Reading an antibody interface on a bacterial nucleotidyltransferase

The target, a nucleotidyltransferase: MNLNEIKRVLREHKSRLERKYHVGTLGIFGSYVRDEQVEDSDLDILVDFTAPIGLFEFIDLEEELSGLLCTRVDLVSRSALKPYIGKRILSEVQLV

The starting antibody Fv: VH: QVQLVQSGGGVVQPGRSLKLSCLASGYTSTNEFMNWVKQRPGRGLEWIGRIRMASGYIHYNQDFKDRFTISRDKSKNTLYLQMNSLRPEDTAVYYCARLTYESLGDWGQGTLVTVSS VL: DIQMTQSPSTLSASVGDRVTITCKASENFEFPPSWYQQKPGKAPKLLIYGASNLHTGVPSRFSGSGSGTDFTLTISSLQPDDFATYYCGQAGHRSMTFGQGTKVEVK

Structure prediction before any mutation:
Amino acid sequence: MNLNEIKRVLREHKSRLERKYHVGTLGIFGSYVRDEQVEDSDLDILVDFTAPIGLFEFIDLEEELSGLLCTRVDLVSRSALKPYIGKRILSEVQLV
Amino acid sequence: QVQLVQSGGGVVQPGRSLKLSCLASGYTSTNEFMNWVKQRPGRGLEWIGRIRMASGYIHYNQDFKDRFTISRDKSKNTLYLQMNSLRPEDTAVYYCARLTYESLGDWGQGTLVTVSS
Amino acid sequence: DIQMTQSPSTLSASVGDRVTITCKASENFEFPPSWYQQKPGKAPKLLIYGASNLHTGVPSRFSGSGSGTDFTLTISSLQPDDFATYYCGQAGHRSMTFGQGTKVEVK
Repeated sequence: MNLNEIKRVLREHKSRLERKYHVGTLGIFGSYVRDEQVEDSDLDILVDFTAPIGLFEFIDLEEELSGLLCTRVDLVSRSALKPYIGKRILSEVQLV
Repeated sequence: QVQLVQSGGGVVQPGRSLKLSCLASGYTSTNEFMNWVKQRPGRGLEWIGRIRMASGYIHYNQDFKDRFTISRDKSKNTLYLQMNSLRPEDTAVYYCARLTYESLGDWGQGTLVTVSS
Repeated sequence: DIQMTQSPSTLSASVGDRVTITCKASENFEFPPSWYQQKPGKAPKLLIYGASNLHTGVPSRFSGSGSGTDFTLTISSLQPDDFATYYCGQAGHRSMTFGQGTKVEVK
């Protein structure tokens, strides 16, 4: 699944994810954005929330995204970004 | 009452493999995560990874991902840890534990693995 | 991953003492930490979850407090059964981490 197809699938499901998990924004970063992904690469997704969610809900979202996109998703919360690494991620992220 | 009963430990030579088991009983949900935790003699606790029993969804500590594999058998309600290419530093007690409320609320009794020539 | 540092590493105390163990994280937790007790040859046992909630069957002399990156386990009056090693721990989105442990031993 290429980057454009990933974005399309995420857009199709975004309203449902917003209702179920309080998703605010979704973005793609890392190897898929740089076109450097290999067969076993994780798909890096940045997420922001409109309300707090628990650990189990966060993992449920990550697992559901992995199923929808047919690849292992590494879900990263914007609120958990470290200052140095966060600047680099935000400079390359492509929002959905 | 939740019970986690462990088995499969022992003494093995370096380079060999070993498979640990953890039999779970006493609860009705399989949507929770089961974990493996390592404790070297006289040392602290080190998380290995976790698996959702229902779906098989896994998170690994990257330090273990290359040599250790977590799996489960839903029909037997059993958690496994496959340990390959064992080294002397893998000598430890290995615990299984159930994740509840962002904490490890239920623990198995521990299984000793000794890797020595 | 969040690094967790406990203080002290070892603590000598007498029955009746007030004991305080601290746990500091390298960054804010997304989920409040927990505290575990472990005796030699035994599995760890959950004491405190969500930073301050007593797990079922845990005596009220145990309490947890803290916020942000600084968390504390307190034993208000140490009993003979409380000589053990204590760990803080926290679950993350993709991991779990533990402090290095604090051994509480007889003075």

The site centres on a target helix with hydrophobic L55, F56, F58 and I59 followed by acidic D60, E62 and E63. Nearby strands and loops add D42, R72, D74 and K82. Heavy and light mark the antibody's residues, numbered sequentially along each chain; unmarked residues are the target's. Every structure and binding effect here is computed, not measured. Each mutant is compared with the baseline, the best design so far.

1. Heavy Y101G/light E30P replaces a tyrosine with no steady contact and a glutamate that grazes A80. The short version: likely no change in binding, so the baseline stays. Heavy G101 only brushes L55 and F56, and light P30 makes no lasting contact. Probably little is lost because neither original residue does much.

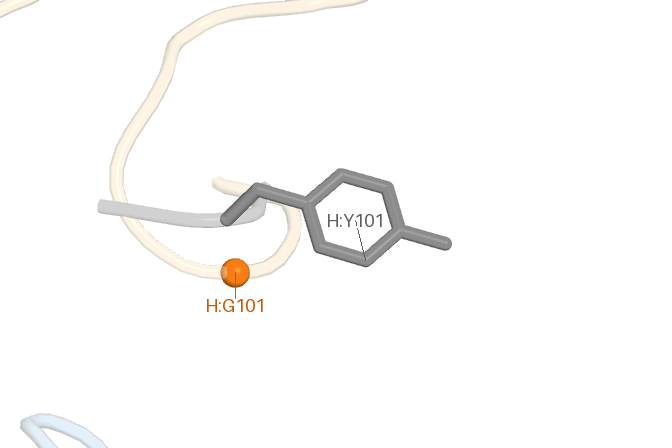
Heavy Y101G, with no target residue near enough to draw; close-ups show old side chains in gray, new ones in orange and target residues in blue. Throughout, dashed lines are the polar contacts of just the one model drawn; the text follows the consensus of the predictions, so the two can differ.

2. Heavy S55T/light H93T changes a serine hydrogen-bonded to E63 and a histidine resting on F58. This mutant, set against the baseline, is a stronger predicted binder and replaces it. Heavy T55 keeps the bond and also packs on E63, while light T93 still meets F58. Light R94 loses a hydrogen bond to the V73 backbone. Threonine's extra methyl at heavy 55 may help, but either substitution could be responsible.

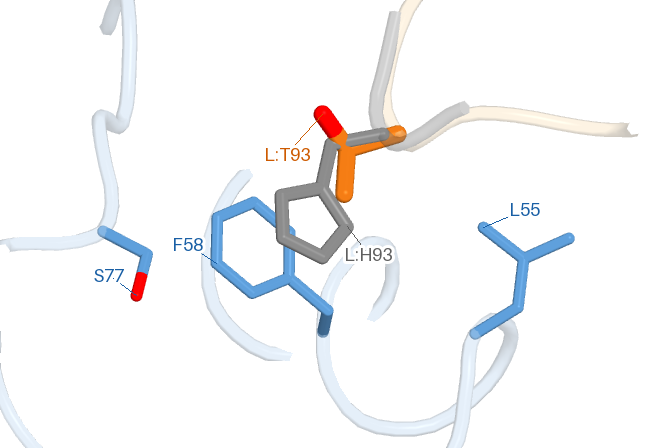
Light H93T beside target L55, F58 and S77.

3. Heavy N31D/heavy R52K/light A51T alters an arginine salt-bridged to D60 and E63, plus two residues without steady contacts. On assessment, the mutant outperforms the baseline in predicted binding, and all three substitutions carry forward. Heavy K52 keeps both bridges, heavy D31 grazes F56, and light T51 stays off the target. Packing appears elsewhere: heavy F33 on F56, light E27 on K82 and light E30 on A80. This suggests a snugger overall fit.

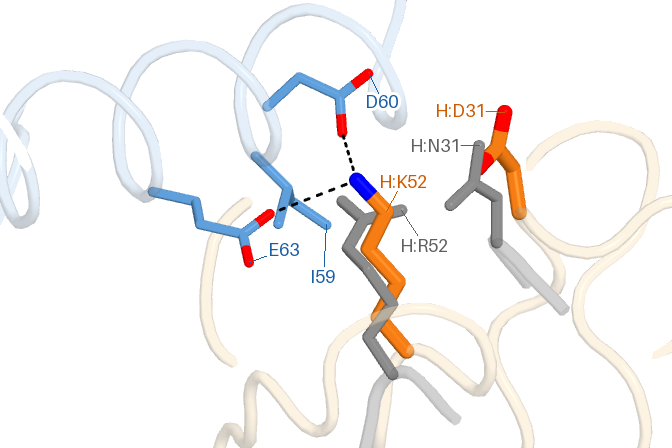
Heavy R52K/N31D with target I59, D60 and E63.

4. Heavy F33Y/K52R adds a hydroxyl to the ring lying on F56 and I59, and swaps the lysine bridging D60 and E63. Our calculations indicate that this disfavors complex formation, and the baseline stands. Heavy Y33 retains the packing and gains a hydrogen bond to D60, while heavy R52 keeps both bridges. The contacts do not explain the drop; an extra hydrogen bond is no guarantee of improvement.

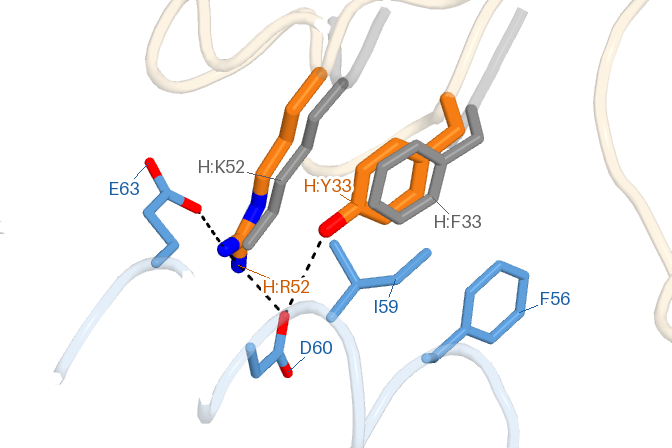
Heavy F33Y/K52R with target F56, I59, D60 and E63.

5. Heavy H59Y/L99F enlarges a histidine that touches I59 and hydrogen-bonds to E62, and a leucine lying against L55 and F56. For this pair, predicted binding is far lower, and it is set aside. No reliable pose emerges, so there are no new contacts to read. Either larger ring may crowd the helix.

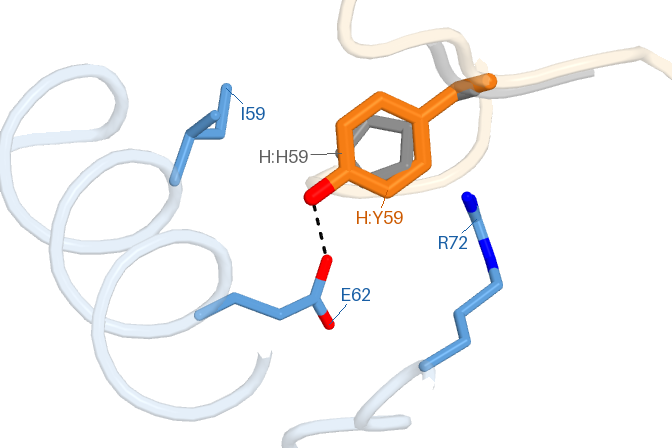
Heavy H59Y near target I59, E62 and R72.

6. Heavy F33I/light E30M replaces the ring on F56 and I59 and the glutamate on A80. In short: likely better binding, and a new baseline. Heavy I33 keeps both partners, while light M30 reaches F49, F58 and S77. Heavy R50 gains contact with I59, and heavy Y57 loses one with R72. Flexible, nonpolar methionine plausibly suits this aromatic patch better than a carboxylate, though the isoleucine may share the credit.

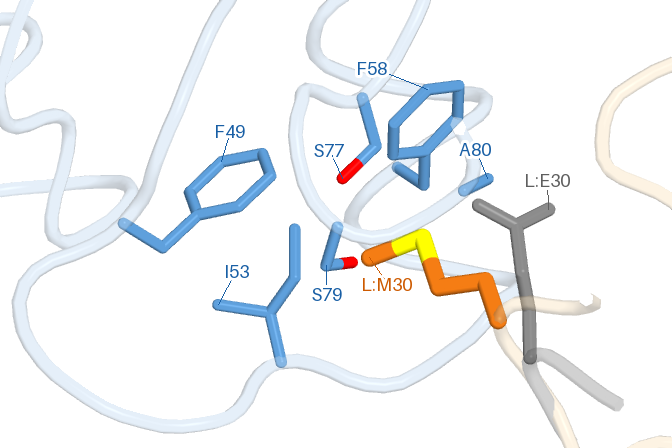
Light E30M among target F49, I53, F58, S77, S79 and A80.

7. Heavy Y57N/light G92F changes a tyrosine that covers I59, E62 and E63 and hydrogen-bonds to E62, along with a glycine skimming L55. Against the baseline, this is a much weaker predicted binder and is dropped. Heavy N57 keeps the bond but packs only on E63, and light F92 still just skims L55. Heavy R50 moves from I59 to L55, light M30 leaves F58, and light E27 stops packing on K82. Lost ring coverage, or bulk that shifts the fit, could be the cause.

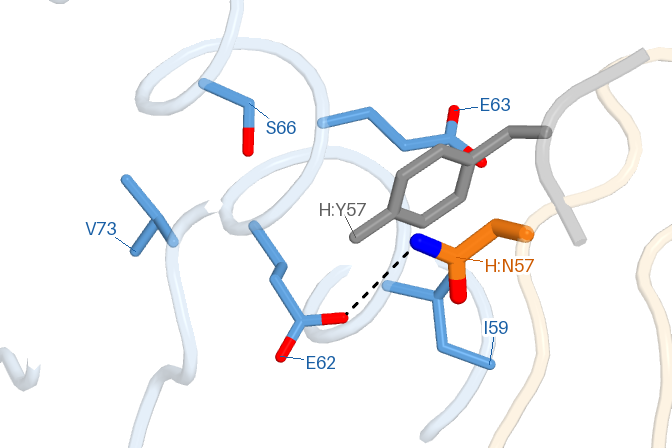
Heavy Y57N with target I59, E62, E63, S66 and V73.

8. Light M30E/T93H restores the starting residues at two positions touching F58, the methionine also meeting F49 and S77. When modelled, the mutant badly underperforms the baseline, which is retained. Its placement on the target is uncertain. Undoing parts of two earlier gains probably leaves the surface around F58 less well matched.

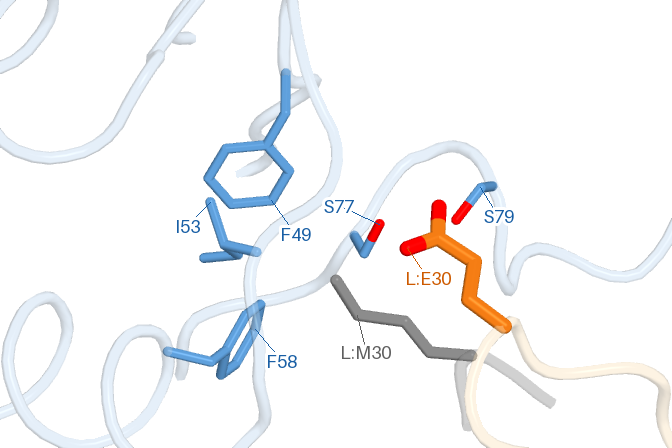
Light M30E, laid onto the earlier design's pose, with target F49, I53, F58, S77 and S79.

9. Heavy T55R/light F31R puts arginine in place of the threonine bonded to E63 and the phenylalanine lying on G54 and L55. The calculations indicate that this strongly disfavors the complex, so neither is kept. No dependable pose is found. Arginine might seem a match for E63, but it is much longer than threonine, and at light 31 it would bring charge to a nonpolar contact.

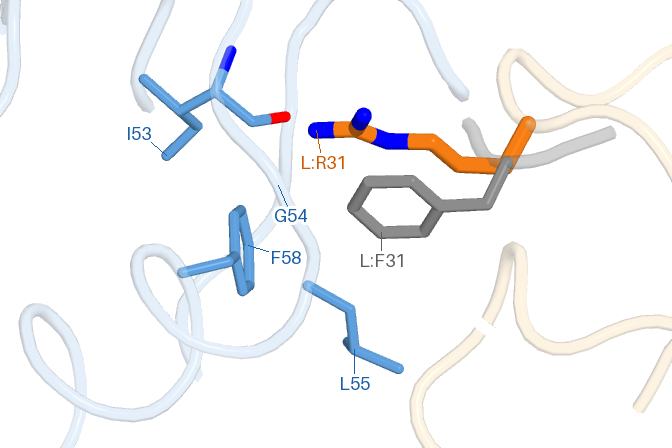
Light F31R, overlaid on the earlier design's pose, with target I53, G54, L55 and F58.

10. Heavy D31E/light R94S lengthens an aspartate now resting on F56 near the like-charged D60, and replaces an arginine that forms salt bridges with D42, E62 and D74. That arginine lies near R72 and again bonds to the V73 backbone. Here predicted binding is much lower, and the baseline holds. The mutant has no well-defined pose. Short, neutral serine cannot span the acidic cluster, which is the likelier cause, although it is not tested alone.

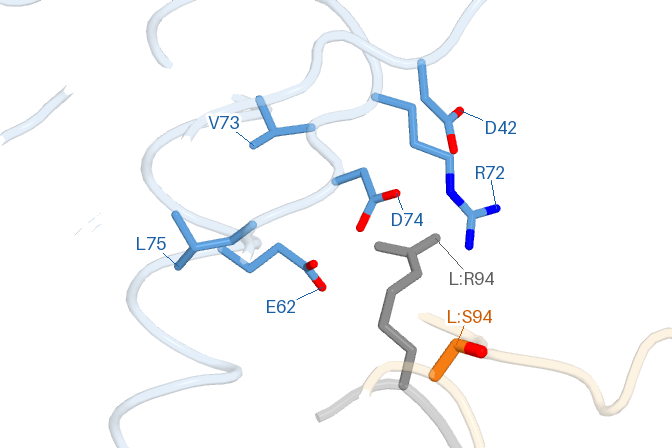
Light R94S, placed on the earlier design's pose, with target D42, E62, R72, V73, D74 and L75.

11. Heavy K52N/T100L changes the lysine paired with D60 and E63 and a threonine without steady contact. The short version: likely far worse binding, leaving the baseline unchanged. The model cannot place this mutant with confidence. Lysine and arginine both bridge these acids, so losing the positive charge is a reasonable explanation, though leucine could also disturb its own loop.

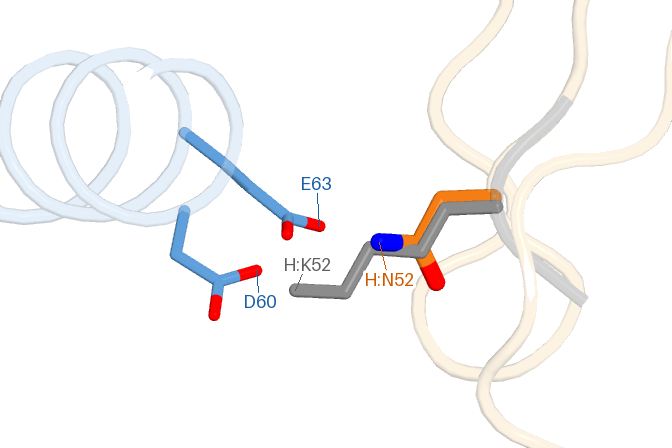
Heavy K52N, laid onto the earlier design's pose, with target D60 and E63.

12. Heavy Y57R/heavy H59A/light G92V replaces two rings that each touch I59 and bond to E62, plus the glycine near L55. Set against the baseline, the mutant is a far weaker predicted binder and goes no further. Heavy R57 forms a salt bridge with E62, packs on E63 and hydrogen-bonds to S66. Heavy A59 loses contact, and light V92 merely grazes L55. The new polar contacts apparently cannot offset uncovering I59, though, as in mutant 7, enlarging light 92 may also cost something.

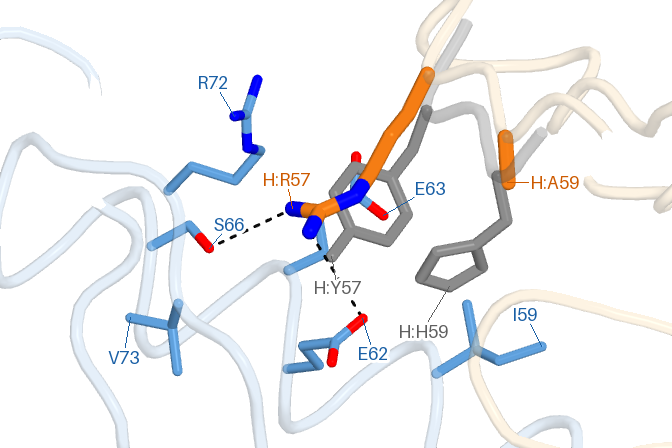
Heavy Y57R/H59A with target I59, E62, E63, S66, R72 and V73.

13. Heavy R50M/I58V alters an arginine lying against I59 and an isoleucine in faint contact with R72. By prediction, the mutant falls far short of the baseline and is discarded. No trustworthy pose results, and such modest contacts do not explain so large a loss. The arginine's charge may matter near this acidic surface.

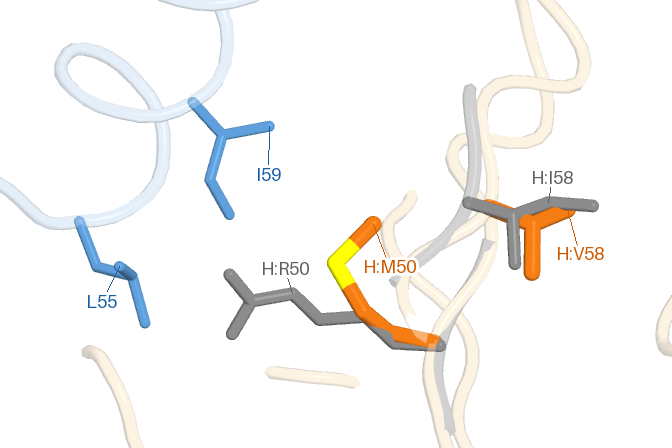
Heavy R50M/I58V, overlaid on the earlier design's pose, with target L55 and I59.

14. Heavy I33F/heavy K52R/light M30E reverts the residues on F56 and I59, on D60 and E63, and on F49, F58 and S77, respectively. Our calculations have this strongly disfavoring the complex, and the baseline remains. Heavy F33 and heavy R52 keep the same partners, but light E30 touches only A80. Heavy R50 also leaves I59, and heavy L99 leaves L55. Together with mutants 6 and 8, this points to the methionine's packing without isolating it.

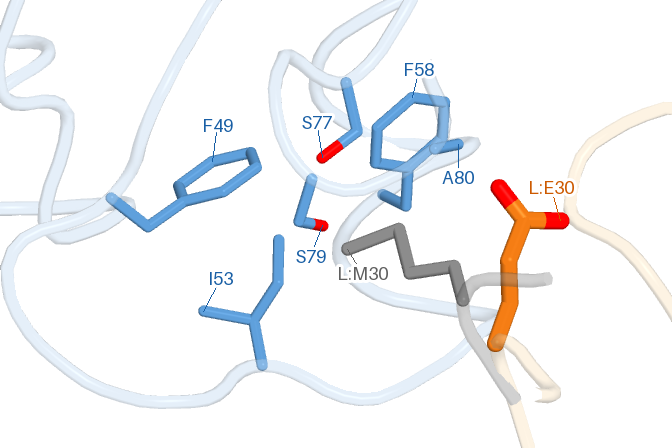
Light M30E with target F49, I53, F58, S77, S79 and A80.

15. Heavy E102W/light A91I changes a glutamate that packs on L55 and hydrogen-bonds to its backbone, and an alanine that brushes L55. For this mutant, predicted binding is lower, so it is not adopted. Heavy W102 loses the bond and scarcely meets L55, whereas light I91 packs on it. Heavy K52 gains packing on I59 and E63, while heavy R50 leaves I59. A carboxylate suits the exposed backbone amides at the start of a helix, and added bulk may be a poor trade for that.

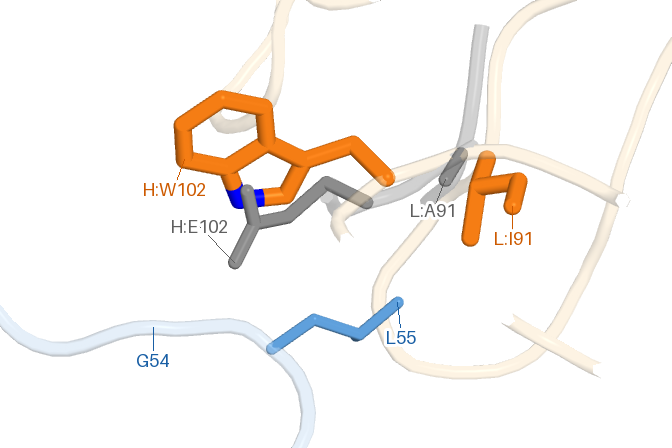
Heavy E102W/light A91I beside target G54 and L55.

The best design is mutant 6, predicted to bind far better than the start and modelled with a confident interface. It carries heavy N31D/F33I/R52K/S55T and light E30M/A51T/H93T.

Its sequences: VH: QVQLVQSGGGVVQPGRSLKLSCLASGYTSTDEIMNWVKQRPGRGLEWIGRIKMATGYIHYNQDFKDRFTISRDKSKNTLYLQMNSLRPEDTAVYYCARLTYESLGDWGQGTLVTVSS VL: DIQMTQSPSTLSASVGDRVTITCKASENFMFPPSWYQQKPGKAPKLLIYGTSNLHTGVPSRFSGSGSGTDFTLTISSLQPDDFATYYCGQAGTRSMTFGQGTKVEVK

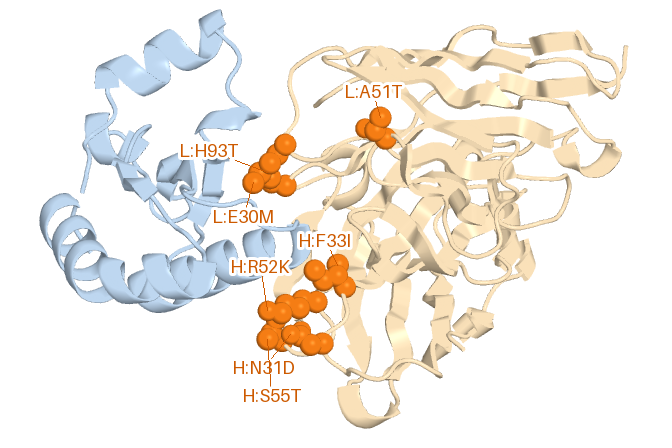
The whole final complex, with the target pale blue, the antibody pale orange and side chains that differ from the start as orange spheres.

What does this target want? Since substitutions always come in groups, each preference is an inference. The predictions favor close-fitting nonpolar cover for the hydrophobic face: light M30 on F49 and F58, light F31 and heavy L99 on L55, and heavy I33 on F56 and I59. They favor positive side chains at the acidic clusters, heavy K52 for D60 and E63 and light R94 for D42, E62 and D74.

Between these regions, they favor heavy Y57 and H59, rings that both cover I59 and bond to E62, with heavy R50 alongside. Compact threonines suit heavy 55 and light 93, and heavy E102 holds the L55 backbone. The predictions argue against removing the two bridging charges, putting charge at light 30 or 31, trading ring packing for polar contacts, and adding bulk around L55.